The target is an HTH cro/C1-type domain-containing protein: MYHRIRDLREDKDLNQEQLAKLLNISQTTYSRYESGKLDIPTQSLIKLADFYSTSVDYLLNLTDHQKPYPRN

The starting design is an 85-residue minibinder: SNYYKLIELSEKEIQEMVDEIFNSIKGELSYDPDEGYSVTIGGKEEDIDMVFVKRFLQRKGMFLSDEQINEIDILLDKKIKKYLQ

Modelled complex:
């Protein structure tokens, strides 16, 4: 369950179609990624982490530290 | 090692496949802002997502790249949206 991805989207007052456009996917497919019914591709996770200025670990609920780590 | 080749469709063939999939959806179409598009056939609801598109193509013996499956999924979404407007 990816409640942090949904929470971040709602906090920015964005709908699912806007995130689907960011990821270049259909809104129905985005909904399945956000709900966890389909596994999110690694590239999509990276794009979401960058868009929300956070880490993949934070999006996957593996840490409570929202600030991103440095990347190359 | 085993090798297999993916089928690559032209842009015209992609649009024809989108039309074929859309015409095959014989049921009550619905939209939910948090769930997207689905079809209900005989009381069974099915999401019209990338997995749906992939399964449709596989039943026809067609193996496309994930990129082209995604392209068909996006175009199908747009076609359903226009139909419901």
């Amino acid at each position: 369950m990816y409640h942090r991805i949904r929470d971040l989207r709602e906090d920015k007052d964005l709908n699912q179609e806007q995130l689907a456009k960011l990821l270049n996917i259909s809104q129905t497919t985005y909904s399945r990624y956000e709900s966890g019914k389909l596994d999110i591709p690694t590239q999509s996770l990276i794009k979401l982490a960058d868009f929300y200025s956070t880490s993949v670990d934070y999006l996957l609920n593996l840490t409570d530290h929202q600030k991103p780590y440095p990347r190359n | 090692s085993n090798y297999y080749k993916l089928i690559e469709l032209s842009e015209k063939e992609i649009q024809e496949m989108v039309d074929e999939i859309f015409n095959s959806i014989k049921g009550e179409l619905s939209y939910d802002p948090d769930e997207g598009y689905s079809v209900t056939i005989g009381g069974k609801e099915e999401d019209i997502d990338m997995v749906f598109v992939k399964r449709f193509l596989q039943r026809k013996g067609m193996f496309l790249s994930d990129e082209q499956i995604n392209e068909i999924d996006i175009l199908l979404d747009k076609k359903i949206k226009k139909y419901l407007q």

The site is largely polar. It runs from the target's N24–I25–S26 loop into the helix carrying Q27, T28, T29, S31, R32 and Y33, with Q16, E17 and L38 nearby. The binder meets it with its second and third helices, its strands and adjoining loops. Nothing here is measured: the structures are computed, and every judgment about binding is inferred from them. Each step modifies the best design so far, called the reference, which is initially the starting design.

The first step is I74M, in the binder's third helix, where isoleucine rests against the target's N24 and I25. The substitution is predicted to be harmful. Methionine keeps both contacts, but binder D77, a turn away, loses its hydrogen bonds to target Q27 and T28. The longer side chain may disturb how the helix sits.

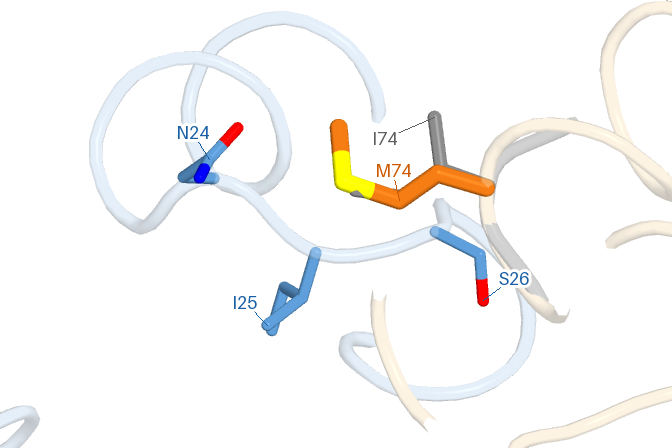
I74M beside target N24, I25 and S26, with the old side chain in gray, the new one in orange and target residues in blue. In every panel, a dashed line is a polar contact in that particular model; the discussion ignores those that don't recur across predictions.

Next come Y4H, D34Y and V51L together. Binder Y4 has no steady target contact, D34 makes backbone hydrogen bonds with target Q16 and S31, and V51 touches target L38. The result is a poorer predicted binder. Y34 keeps only the S31 bond, L51 leaves L38, and H4 stays unengaged. Binder D77 again loses its hydrogen bonds, and Y31 its packing against target Q27. These losses probably add up, though no substitution can be singled out.

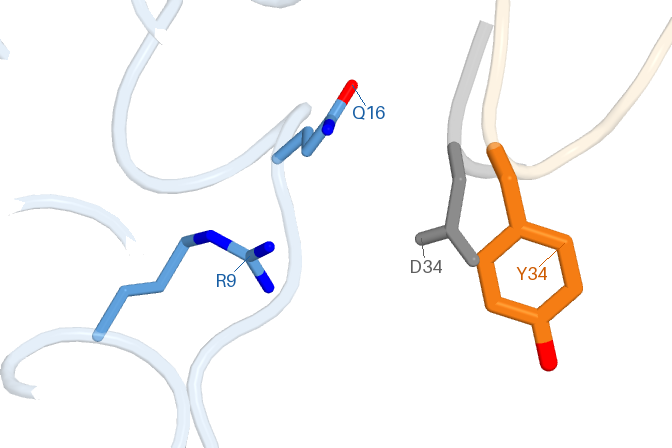
D34Y with target R9 and Q16.

The third step combines E35D, Y37N and N70A. Binder E35 only grazes the target, Y37 has a backbone hydrogen bond with target T28, and N70 bonds to the backbone of target N24 while leaning on I25. The set is predicted to be harmful. The pose shifts, and D35 gains a backbone bond with target S31 and a salt bridge with R32. However, the bonds from positions 37 and 70 disappear, as do those from binder Y31 and P33 to target Q27, apparently outweighing the gains.

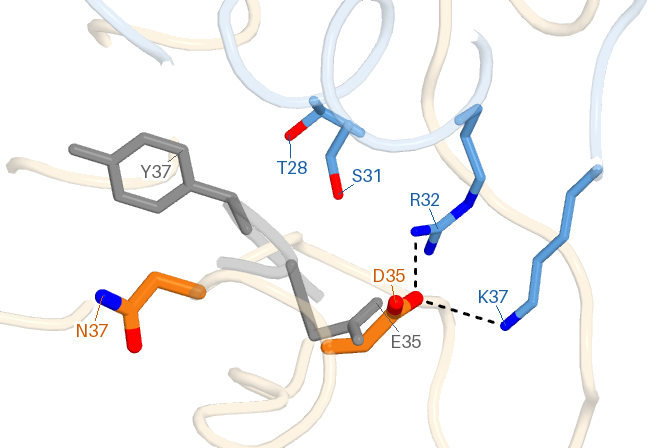
E35D and Y37N with target T28, S31, R32 and K37.

D73Y replaces a third-helix aspartate that hydrogen-bonds to target S26 and T29. This gives a much poorer predicted binder, which cannot be placed reliably on the target. A small carboxylate suits those hydroxyl-bearing residues, and a bulky ring probably cannot reproduce its geometry.

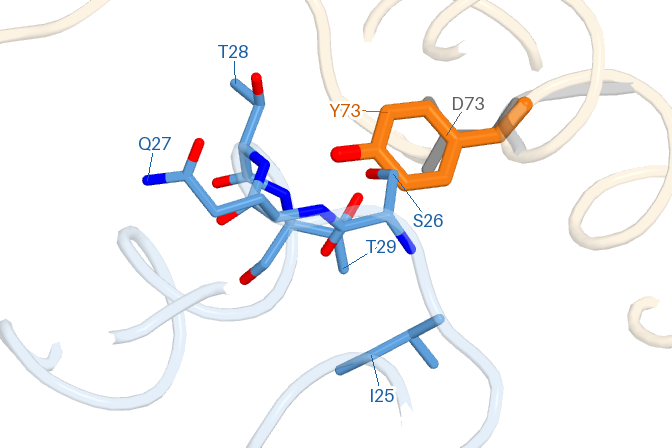
D73Y overlaid on the earlier pose, with target residues I25 through T29.

D34S, D47G and D73K follow as a group. They touch the backbone bonds of binder D34, the salt bridge and packing of D47 with target R32, and the bonds of D73 to target S26 and T29. Together they are predicted to be very harmful, and the binding mode becomes uncertain. Reversing the charge at 73 is a plausible cause given the previous step, but the other substitutions may contribute.

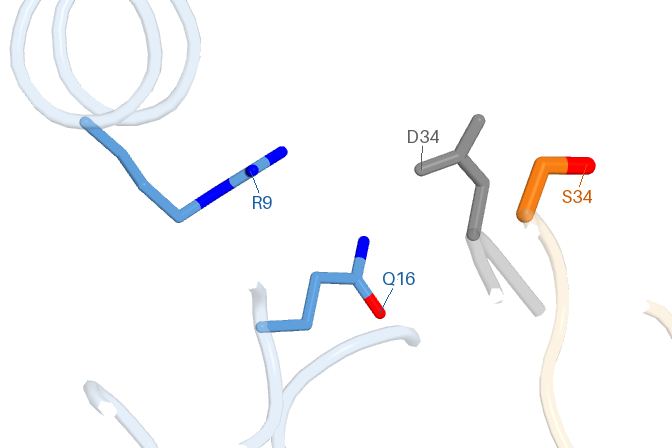
D34S superimposed on the earlier pose, near target R9 and Q16.

D49N alters a binder loop residue that lies against target T28 and R32 and forms a salt bridge with the latter. Predicted binding is far poorer, with no dependable arrangement of the complex. Asparagine is nearly the same size as aspartate but neutral, so the charge facing R32 is probably what matters.

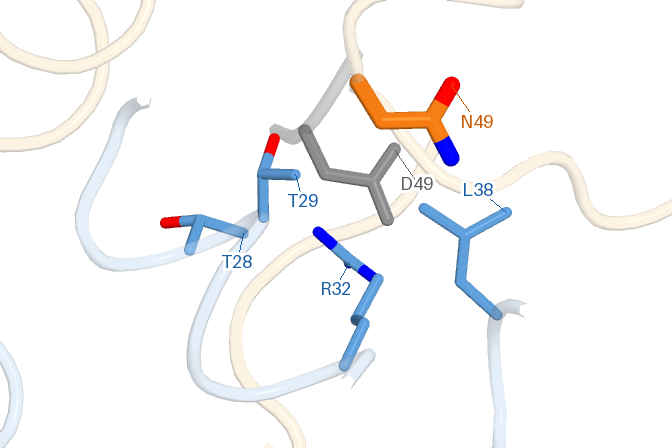
D49N with target T28, T29, R32 and L38.

The seventh step joins E35R, D49A and I74F, changing the binder's peripheral glutamate, the loop aspartate paired with target R32, and the isoleucine against target N24 and I25. The combination is predicted to be very harmful. No convincing pose emerges. Losing the charge at 49 could suffice, although a new arginine near the target's R32 and K37 may add repulsion.

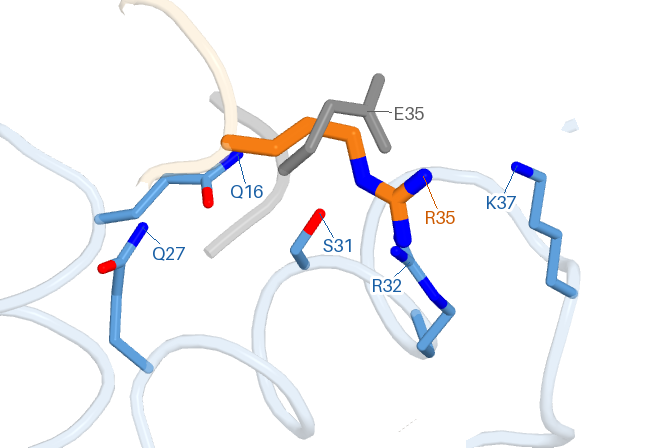
E35R laid onto the earlier pose, among target Q16, Q27, S31, R32 and K37.

D32E lengthens a residue in the binder's first strand that only brushes target Q27. It is predicted to be harmless but brings no gain, so it is not kept. Glutamate brushes Q27 just as lightly, while binder D73 adds packing against target S26. This position seems peripheral enough to accept a conservative change.

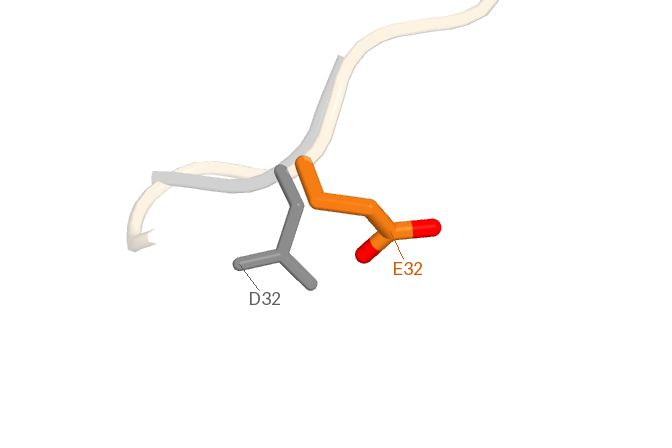
D32E, with no target residue close enough to draw.

D49Y returns to the aspartate that contacts target T28 and pairs with R32. The variant is a far poorer predicted binder, and its placement is unresolved. With both a similarly sized amide and a large ring disfavored here, the missing negative charge is the simplest shared explanation.

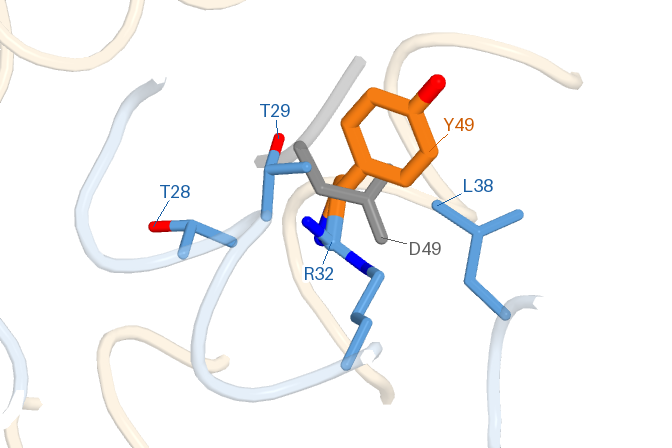
D49Y with target T28, T29, R32 and L38.

The tenth step makes G36Q, I48Q and N70L. Binder G36 skims target Q27 and T28, I48 skims T28, and N70 engages target N24 and I25. This is predicted to be very harmful, leaving no trustworthy pose. Leucine cannot make asparagine's side-chain hydrogen bond, and the glutamines might upset the binder's own packing, but these effects cannot be separated.

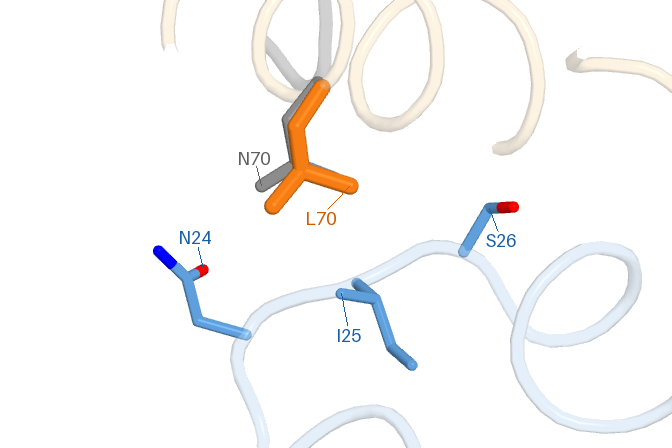
N70L overlaid on the earlier pose, beside target N24, I25 and S26.

M50I changes a second-helix residue that packs against target T29 and shares a backbone hydrogen bond with it. Predicted binding is about the same, and the reference stands. Isoleucine preserves both interactions, while some contacts elsewhere are gained and others lost. A backbone bond depends little on side-chain identity, which may explain the tolerance.

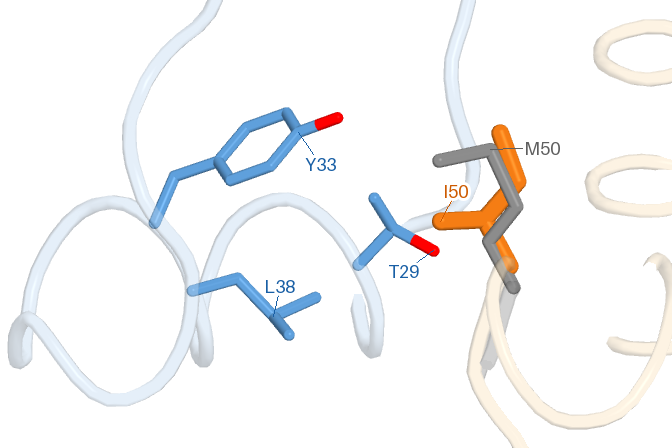
M50I with target T29, Y33 and L38.

K81Y replaces the third-helix lysine that forms a salt bridge with target E17. The substitution is predicted to be harmless, though no improvement, and is set aside. Tyrosine finds no steady partner, and contacts along the helix rearrange somewhat. The bridge seems dispensable, as exposed ion pairs often are.

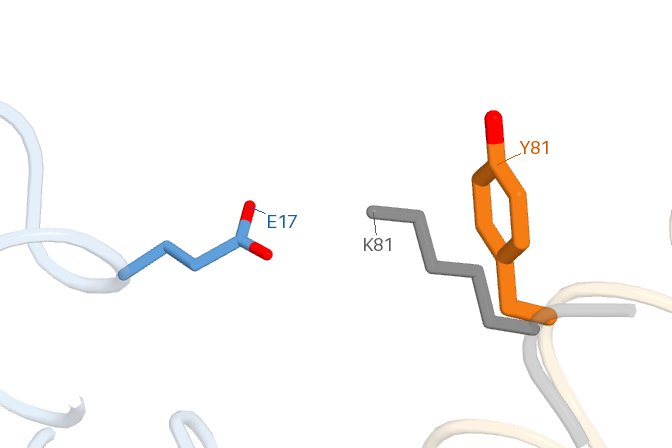
K81Y with target E17.

V51E, F63Y and D77S are then made together, still on the starting design. Binder V51 touches target L38, F63 has no steady target contact, and D77 lies against target S26 while bonding to T28 and the Q27 backbone. The result is a far better predicted binder and becomes the reference. E51 still touches L38, Y63 remains unengaged, and S77 only just reaches S26. The contacts do not explain the gain. Glutamate might complement the target's nearby positive charges, or serine might avoid the cost of partly burying a carboxylate, but no substitution is tested alone.

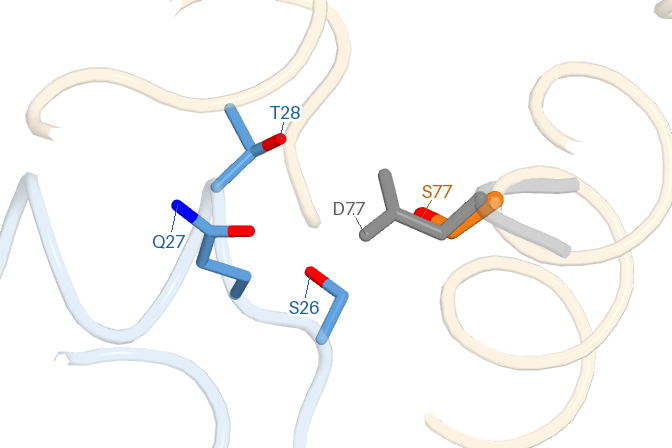
D77S with target S26, Q27 and T28.

On this new reference come E35S, I48K and N70M. Binder E35 and I48 make only glancing contacts, whereas N70 still bonds to the target's N24 backbone and rests on I25. The trio is predicted to be very harmful, and the complex loses its defined pose. Methionine cannot donate that hydrogen bond, and lysine may interfere with the acidic residues facing target R32. Either could contribute.

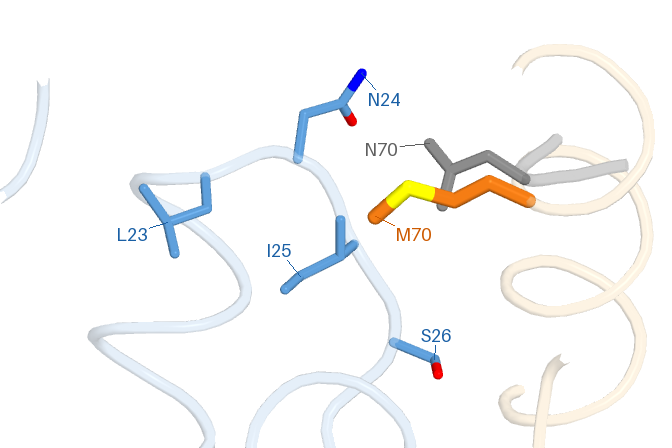
N70M superimposed on the earlier pose, with target L23, N24, I25 and S26.

E51D, D73S and I74L alter the binder's contacts with target L38, with S26 and T29, and with N24 and I25, respectively. They yield a much poorer predicted binder with no reliable placement. This fits a need for aspartate at 73, although shortening residue 51 or reshaping 74 may also cost something.

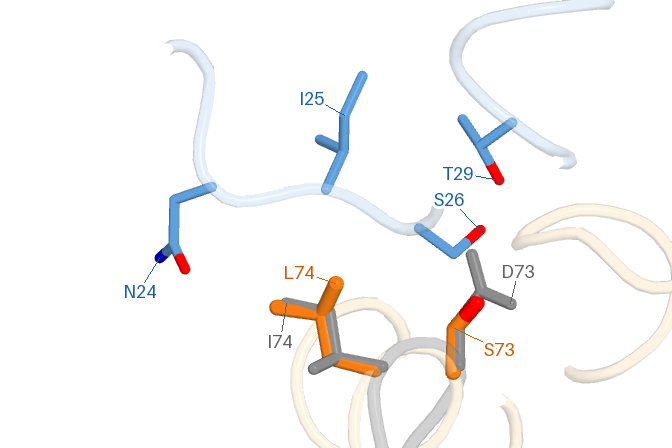
I74L and D73S laid onto the earlier pose, with target N24, I25, S26 and T29.

D47P replaces the third-strand aspartate that packs against target R32 and forms a salt bridge with it. The substitution is predicted to be helpful and is kept. Proline retains the packing without the bridge, while binder D49 still pairs with R32. Its ring may steady the backbone leading into the D49 loop, and a second acid beside that arginine may be unnecessary.

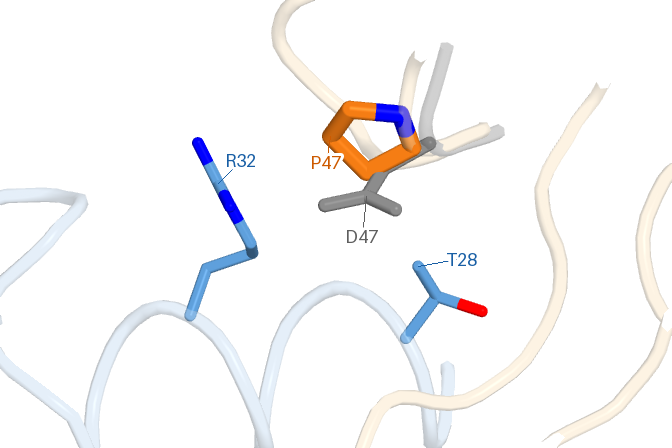
D47P with target T28 and R32.

The best design overall carries D47P, V51E, F63Y and D77S, and is a far better predicted binder than the start, with a confidently modelled interface: SNYYKLIELSEKEIQEMVDEIFNSIKGELSYDPDEGYSVTIGGKEEPIDMEFVKRFLQRKGMYLSDEQINEIDILLSKKIKKYLQ

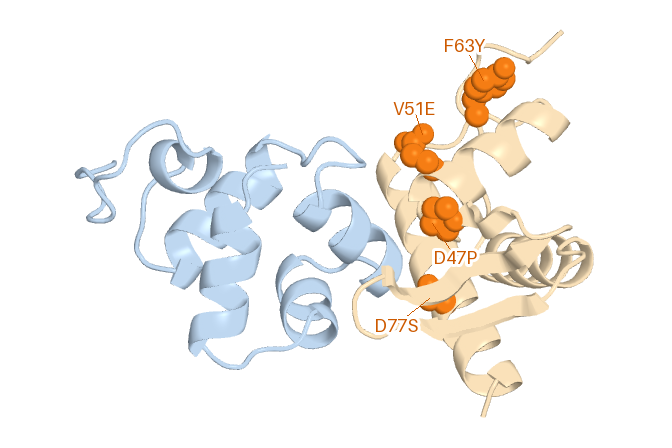
The whole final complex, with the target in pale blue, the binder in pale orange and the side chains that differ from the start as orange spheres.

For this target, the predictions most clearly favor two well-placed aspartates on the binder: D49 against target R32, and D73 against target S26 and T29. Around them, binder Y31 bonds to target Q27, and P33, D34, Y37 and M50 make backbone hydrogen bonds across target Q16, Q27, T28, T29 and S31. The target's N24–I25 edge appears to prefer isoleucine at binder position 74 and a hydrogen-bonding asparagine at 70, although N70 is only ever changed alongside other residues. Position 50 accepts either methionine or isoleucine.

The predictions also favor proline at 47, and E51, Y63 and S77 as a set. They disfavor removing the charge at 49, replacing the aspartate at 73, or putting methionine at 74. Nor do they reward polar contacts for their own sake: the salt bridges from binder positions 47 and 81 appear expendable, and the best design does without the hydrogen bonds of D77.